The target was an acyltransferase domain-containing protein from Streptomyces, and the sequence used may represent just one of its domains.

Target sequence: MALAGRGGMVSVGLDAEGAAGLAGRWPGRVSVAAVNGPVSTVVSGDADALDELMAFAQESGVRVRRIEVDYA

The binder was an antibody Fv, with VH and VL each numbered sequentially rather than by an antibody scheme.

Starting design: VH: EVQLVESGGGLVQPGGSLRLSCAASGFTLGDYAMSWVRQAPGKGLEWVANINRDGSRTYYLDSLKGRFTISRDNAKNSLYLQMNSLRAEDTAVYYCARYIIEKKTGDPPWGQGTLVTVSS VL: DIQMTQSPSSLSASVGDRVTITCRASQGIGKALAWYQQKPGKAPKLLLYAASLLWSGVPSRFSGSGSGTDFTLTISSLQPEDFATYYCQQDDIKSSTFGQGTKVEIK

Structure prediction before any mutation:
């Protein structure tokens, strides 16, 4: 599988509005990818931008988790 | 009800020290990053310091590094600002604030402030 | 360090007027910008965060726009309680900078 892996996905403990606001700190590099629930939203983007987002969110009090993608 | 209440302000001579406290109620302080912001009389708002959730990272306005220390005691639901080597230009109302990353219902993100006056 | 410049420094307006206040960052900050209202003798009150997201209990006549370096706060129809000083804030956990403020006075 070719690495589109310059990108990735992160689950954030925010609603869609809050996740879009968070993602807006990395314009053009992170965007909302899926809304899984009222406080569960997935953002996608560049791996480096997502690393920055995760560090910022953890320091700021937002629950974040990198989504692992395994190909069988 | 969410509240932040600052205390510890007062009159102090130049070169002196004060310790400000901020008591949180109605929410768990340890879930949030926190800030101190000040406002000199008749002037605008000036950021002082931030601290992350567990206190392992602290950040300061460059001109205040070495004189001011932000800390927290999550077991006591409290935030602190230790101010040393105080100068007249440190005279201000000091506010504690919850660092905002998402909307929360109804509650103000800032306390009412505590006045620090540094004067001979 | 990021500089935040508000324009104008003050303005006079009448009840019912549309008021626009601008804030410019010295470098791109995405949407990491908040707007505050402050009345004399009171703590600042958060109006908007993430450039355009309304805080709880804030009237819908307040709106924000912008991303990158140029941001705008708009009050669509000024009310008597809106005469106050307004601040923008570049908002990052590692450092933060407020604009110098914009005083909105009654004409």
């Amino acid at each position: 599988m070719a690495l589109a892996g310059r990108g990735g996905m992160v689950s954030v403990g925010l609603d869609a509005e809050g996740a879009a606001g968070l993602a807006g700190r990395w314009p053009g590099r992170v965007s909302v990818a899926a809304v899984n629930g009222p406080v569960s939203t997935v953002v996608s983007g560049d791996a480096d931008a997502l690393d920055e987002l995760m560090a910022f969110a953890q320091e700021s009090g937002v629950r974040v988790r990198r989504i692992e993608v395994d190909y069988a | 009800e969410v509240q932040l209440v600052e205390s510890g302000g007062g009159l102090v001579q130049p070169g002196g020290s004060l310790r400000l406290s901020c008591a949180a109620s109605g929410f768990t302080l340890g879930d949030y990053a926190m800030s101190w912001v000040r406002q000199a009389p008749g002037k605008g708002l000036e950021w002082v310091a931030n601290i992350n959730r567990d206190g392992s990272r602290t950040y300061y306005l460059d001109s205040l590094k070495g004189r001011f220390t932000i800390s927290r005691d999550n077991a006591k639901n409290s935030l602190y600002l230790q101010m040393n080597s105080l100068r007249a230009e440190d005279t201000a109302v000091y506010y504690c604030a919850r660092y905002i990353i998402e909307k929360k219902t109804g509650d103000p993100p800032w306390g009412q402030g505590t006045l620090v006056t540094v004067s001979s | 360090d990021i500089q935040m410049t508000q324009s104008p420094s003050s303005l006079s307006a009448s009840v019912g007027d549309r008021v626009t206040i601008t804030c410019r960052a010295s470098q791109g900050i995405g949407k990491a910008l908040a707007w505050y209202q402050q009345k004399p003798g009171k703590a600042p009150k958060l109006l908007l965060y993430a450039a355009s997201l309304l805080w709880s209990g804030v009237p819908s006549r307040f709106s924000g726009s912008g991303s990158g370096t140029d941001f705008t706060l708009t009050i669509s129809s000024l009310q008597p309680e809106d005469f106050a000083t307004y601040y923008c804030q570049q908002d990052d956990i590692k450092s933060s900078t407020f604009g110098q403020g914009t005083k909105v006075e009654i004409k």

The target's site spanned two helical stretches, Glu17 to Arg25 and Ala55 to Ser60, with neighboring loop residues including Leu14, Pro27, Gly61 and Val62. Every structure and binding outcome here was computed, and none was measured. Each trial was compared with the parent, the best design up to that point.

## Trial 1: VL 50 and 91

The VL Ala50→Thr/Asp91→Phe variant was predicted to bind worse than the starting design. In the parent, Ala50 in CDR-L2 lay against target Gly21, and Asp91 in CDR-L3 formed a salt bridge and a backbone hydrogen bond with target Arg25. The variant could not be docked reliably. Lost charge pairing or crowding at Gly21 could have been responsible, and both mutations were dropped.

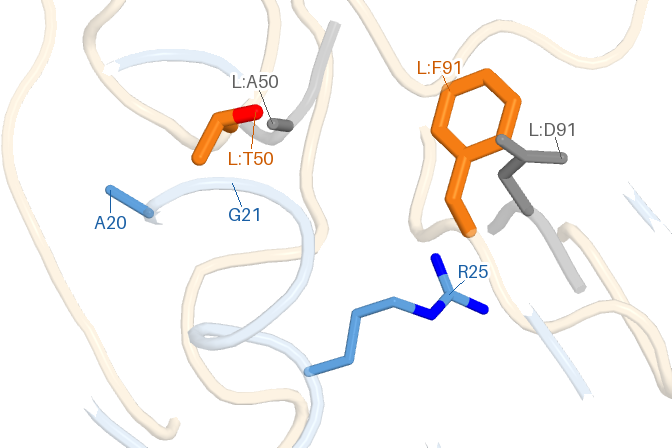
VL Ala50→Thr/Asp91→Phe near target Ala20, Gly21 and Arg25, with old side chains gray, new ones orange and target residues blue. Here and below, any dashes link polar atoms that lie close in one sampled model; the text counts only contacts that most of the models share.

## Trial 2: VL 32

For VL Ala32→Glu, the predicted strength of binding shrank. Ala32 in CDR-L1 had rested against target Arg25, and no trustworthy complex emerged with glutamate. An acid beside an arginine looks attractive, but VL Asp91 already paired with that charge, and the longer side chain may have lacked room. Alanine stayed.

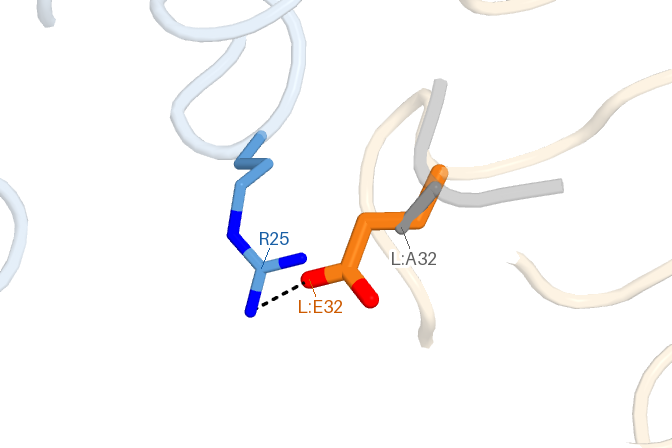
VL Ala32→Glu beside target Arg25.

## Trial 3: VH 33 and 102

With VH Ala33→Leu/Glu102→Phe introduced, predicted affinity rose. Position 33 in CDR-H1 only grazed target Glu59 and Ser60, before and after. In CDR-H3, Glu102 had touched target Leu14, whereas phenylalanine also reached Leu22, Phe56 and Val62, the last of which VH Ile101 released. An aromatic ring plausibly suited this hydrophobic patch better than a carboxylate, although neither mutation was tested alone. Both were carried forward.

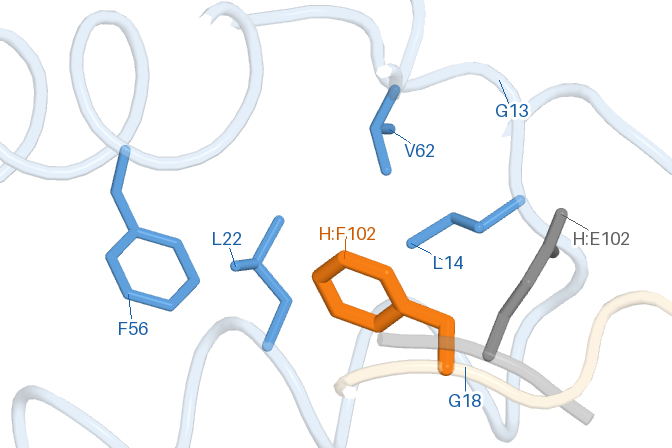
VH Glu102→Phe among target Leu14, Leu22, Phe56 and Val62.

## Trial 4: VL 31

VL Lys31→Thr was expected to raise affinity. Lysine, in CDR-L1, had packed against target Gly24, with a hydrogen bond between their backbones. Threonine kept these contacts and added a bond to the Gly24 backbone. Glycine leaves its main chain accessible, which probably suited a short hydroxyl-bearing side chain. Thr31 joined the parent.

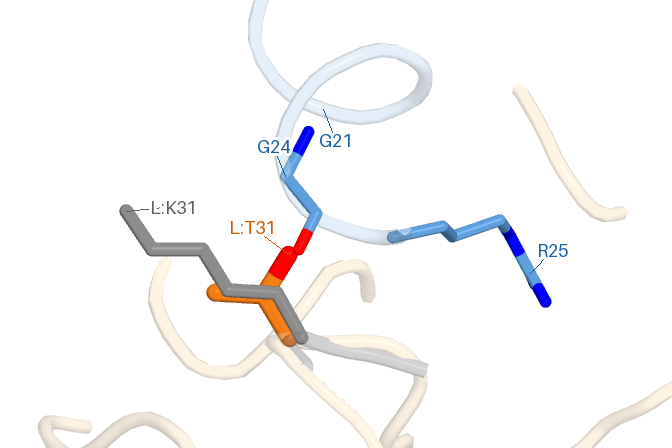
VL Lys31→Thr near target Gly21, Gly24 and Arg25.

## Trial 5: VH 52 and 101

The VH Asn52→Leu/Ile101→Val variant was modelled as a stronger binder than its parent. In CDR-H2, Leu52 packed on target Glu59, which asparagine had only brushed, while Val101 gave up isoleucine's contact with target Phe56. VH Tyr32 settled on target Ser60 and Gly61, VH Leu33 gained a main-chain hydrogen bond with Glu59, and VH Arg53 left Gly61. The benefit may therefore have come from a shift in how the loops sat. Both mutations were kept.

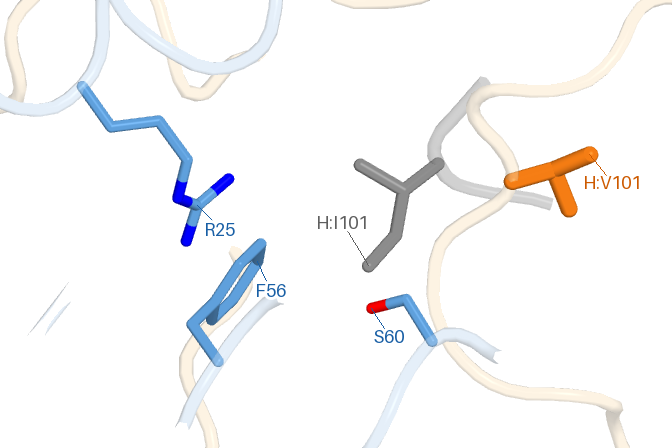
VH Ile101→Val with target Arg25, Phe56 and Ser60.

## Trial 6: VH 52 and 100

The VH Leu52→Asn/Ile100→Phe variant was predicted to bind about as well as the parent. Asn52 now packed on target Glu59 as leucine had, suggesting that this contact did not require leucine. Phe100 in CDR-H3 found no stable partner, where isoleucine had skimmed target Ser60. VH Leu33 and Tyr99 gained contacts with Ser60, perhaps offsetting the lost Tyr32 packing and Leu33 bond to Glu59. The parent was retained.

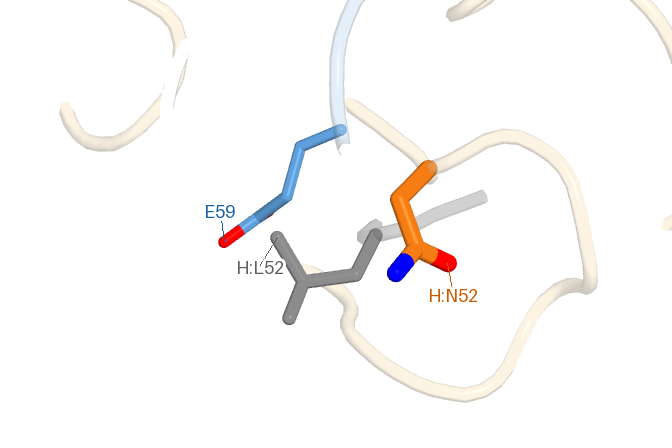
VH Leu52→Asn beside target Glu59.

## Trial 7: VH 53 and 100, VL 31 and 52

For VH Arg53→Leu/Ile100→Phe with VL Thr31→Arg/Ser52→Thr, computed binding strength shrank sharply. No dependable binding mode was found. Arg53 in CDR-H2 had hydrogen-bonded to target Gln58 and Glu59, and Thr31 to target Gly24, whereas VH Ile100 and VL Ser52 had made little or no contact. Disturbing polar anchors on both helices was a plausible cause, but no single mutation could be blamed. All were discarded.

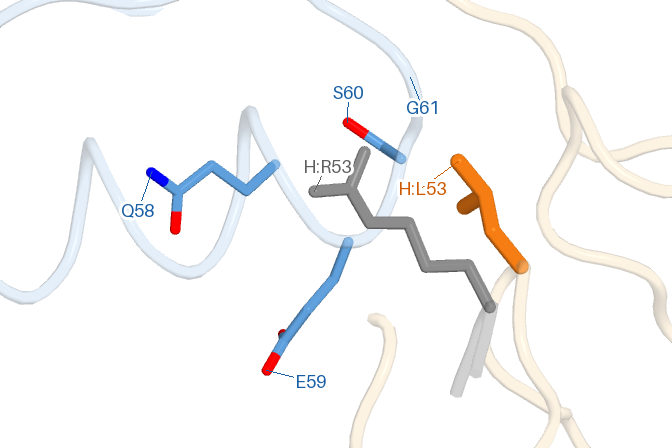
VH Arg53→Leu near target Gln58, Glu59, Ser60 and Gly61.

## Trial 8: VL 29 and 30

With VL Ile29→Tyr/Gly30→Leu introduced, predicted affinity fell steeply. Ile29 had made no lasting target contact, and Gly30 had only grazed target Gly24 and Pro27. The variant's placement was uncertain. The added bulk may have collided with the target or distorted CDR-L1, since glycine permits backbone angles that other residues resist. Neither mutation was kept.

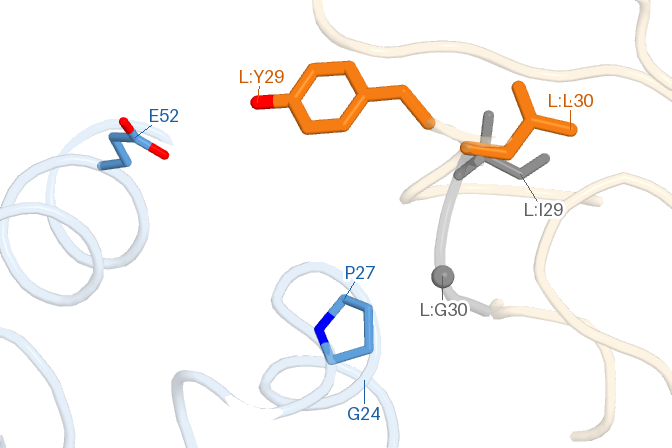
VL Ile29→Tyr/Gly30→Leu laid onto the parent's pose, near target Gly24, Pro27 and Glu52.

## Trial 9: VH 31, 53, 99 and 100

VH Asp31→Glu/Arg53→Lys/Tyr99→Phe/Ile100→Leu was expected to raise affinity. Glu31 remained at the fringe of the interface, and Lys53 preserved arginine's packing and hydrogen bonds at target Gln58 and Glu59. In CDR-H3, Phe99 lost tyrosine's contact with target Phe56, while Leu100 took up packing there and made a backbone hydrogen bond to target Ser60. Leucine's different branching may have fitted better, though its contribution was not isolated. The whole set was carried forward.

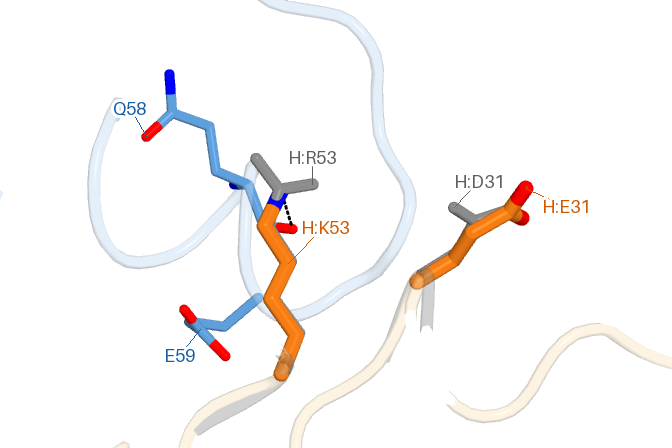
VH Arg53→Lys/Asp31→Glu near target Gln58 and Glu59.

## Trial 10: VH 33

The VH Leu33→Thr variant was predicted to be a far weaker binder than its parent. Threonine kept leucine's packing and main-chain bond with target Glu59 and even added a hydrogen bond to it. Elsewhere, VH Phe99 gained contact with target Phe56, and VH Lys53 stopped packing on Gln58. These contacts did not explain so large a loss. Leucine was retained.

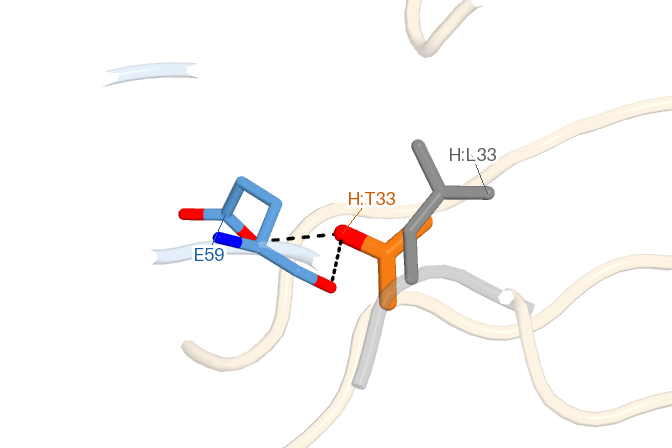
VH Leu33→Thr beside target Glu59.

## Trial 11: VL 93

The VL Ile93→Asn variant was predicted to bind worse. Isoleucine in CDR-L3 had packed on target Phe56 and Glu59, while asparagine still touched Phe56 but hydrogen-bonded to Glu59. VH Phe102 gained target Val62, but VH Tyr32 lost Ser60 and Gly61, and VH Leu33 lost its bond to Glu59. The new polar contact apparently did not repay those losses and the poorer hydrophobic match with Phe56. Isoleucine stayed.

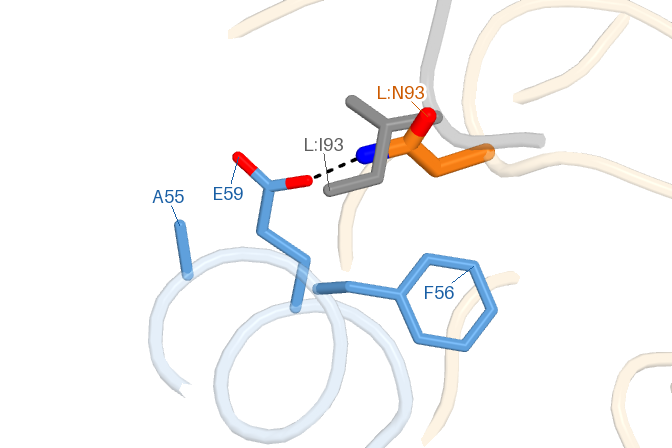
VL Ile93→Asn near target Ala55, Phe56 and Glu59.

## Trial 12: VH 52

For VH Leu52→Met, predicted binding strength persisted at about the same level. Methionine packed on target Glu59 much as leucine had, and VH Lys103 gained a hydrogen bond to the backbone of target Gly61 without evident benefit. Position 52 seemed tolerant of similarly sized side chains. The parent was unchanged.

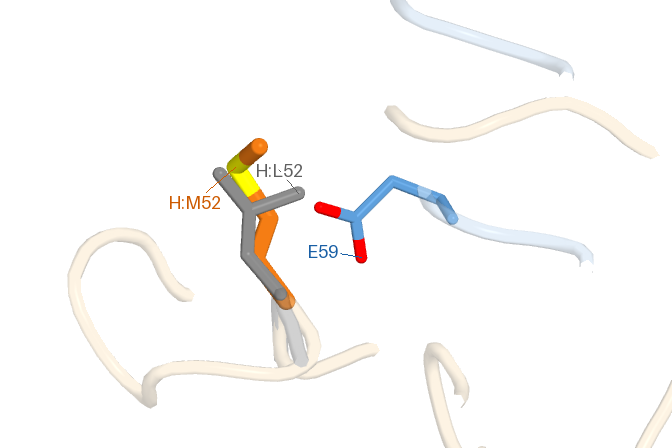
VH Leu52→Met beside target Glu59.

## Trial 13: VL 50

With VL Ala50→Gly introduced, computed affinity held roughly steady. Removing the methyl group reduced the packing on target Gly21 to a glancing touch, so that contact probably contributed little. Alanine remained in the parent.

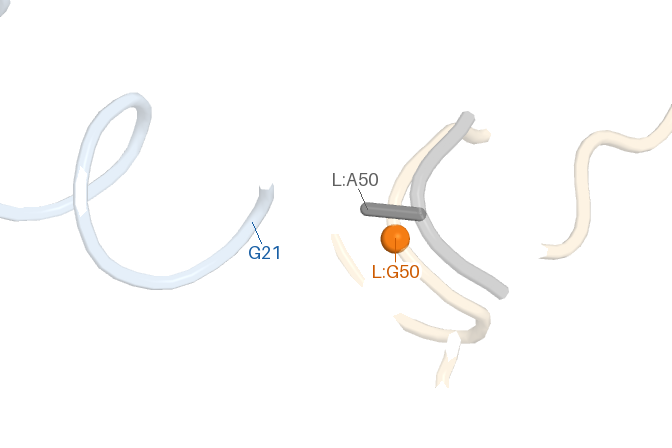
VL Ala50→Gly opposite target Gly21.

## Trial 14: VH 102 and VL 29

VH Phe102→Tyr with VL Ile29→Lys was expected to raise affinity. Tyrosine kept the ring's packing on target Leu14, Gly21, Leu22, Arg25 and Phe56, lost Ser60, and added a hydrogen bond to Arg25. Lys29, like isoleucine, hardly met the target. VH Lys103 gained a bond to the target Gly61 backbone, while VL Thr31 lost its extra bond to Gly24. Tyrosine's hydroxyl plausibly suited the polar rim of the hydrophobic patch, but the mutations were not separated. Both were kept.

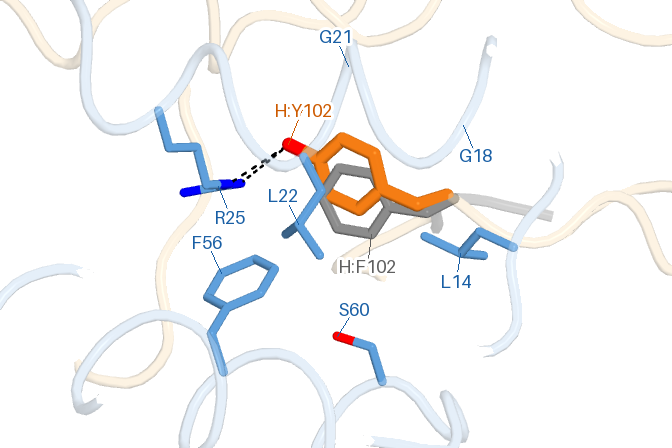
VH Phe102→Tyr among target Leu14, Gly21, Leu22, Arg25 and Phe56.

## Trial 15: VH 104 and VL 30

The VH Lys104→His/VL Gly30→Tyr variant was modelled as a much weaker binder than its parent. Lys104 in CDR-H3 had formed a salt bridge with target Glu17, and Gly30 had lain just within reach of target Gly24, Arg25 and Pro27. No convincing complex was obtained. The shorter, mostly neutral histidine would replace lysine poorly, and tyrosine may have crowded CDR-L1. Both were dropped.

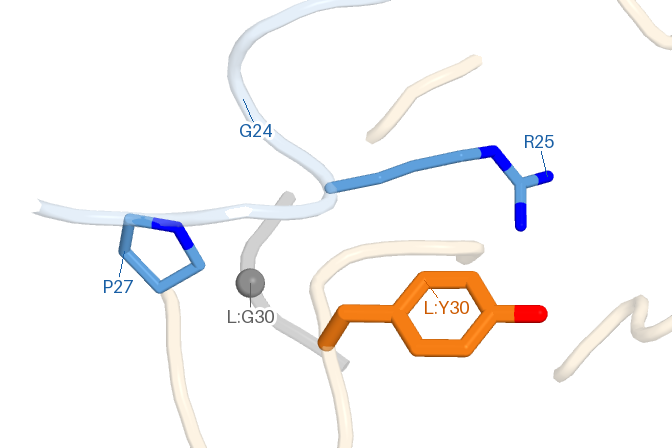
VL Gly30→Tyr laid onto the parent's pose, near target Gly24, Arg25 and Pro27.

## What the predictions favored

The best design came from trial 14. It had a confidently modelled interface and was predicted to bind far better than the starting design.

Final design: VH: EVQLVESGGGLVQPGGSLRLSCAASGFTLGEYLMSWVRQAPGKGLEWVANILKDGSRTYYLDSLKGRFTISRDNAKNSLYLQMNSLRAEDTAVYYCARFLVYKKTGDPPWGQGTLVTVSS VL: DIQMTQSPSSLSASVGDRVTITCRASQGKGTALAWYQQKPGKAPKLLLYAASLLWSGVPSRFSGSGSGTDFTLTISSLQPEDFATYYCQQDDIKSSTFGQGTKVEIK

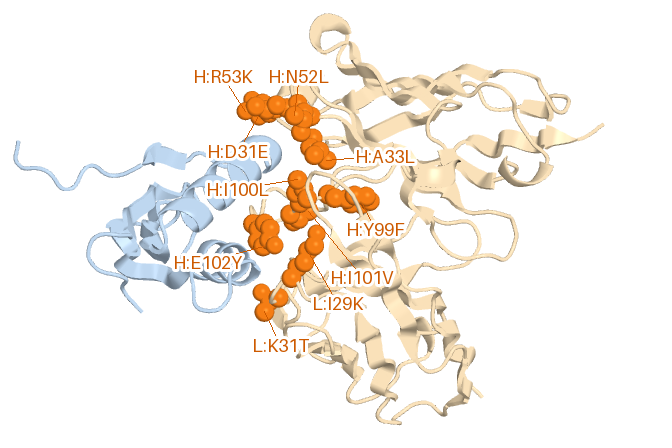
The final complex, with the target pale blue, the binder pale orange and side chains differing from the start as orange spheres.

The predictions favored an aromatic residue at VH 102 against target Leu14, Leu22 and Phe56, with tyrosine also bonding to Arg25. Aliphatic side chains at VH 100 and VL 93 covered Phe56. Around this core, the best design paired VL Asp91 with target Arg25 and VH Lys104 with Glu17. Near target Gln58 and Glu59, it held a long basic residue at VH 53 and leucine at VH 33, while VH 52 was more permissive.

Along target Gly21 to Arg25, the predictions favored small VL residues: Gly30, Thr31, Ala32, and alanine or glycine at 50. They disfavored glutamate at VL 32. Bulk at VL 30 and removal of the charged anchors also appeared costly, although these were tested only alongside other mutations. Finally, the models argued against trading the hydrophobic side chains at VH 33 or VL 93 for a hydrogen bond to target Glu59.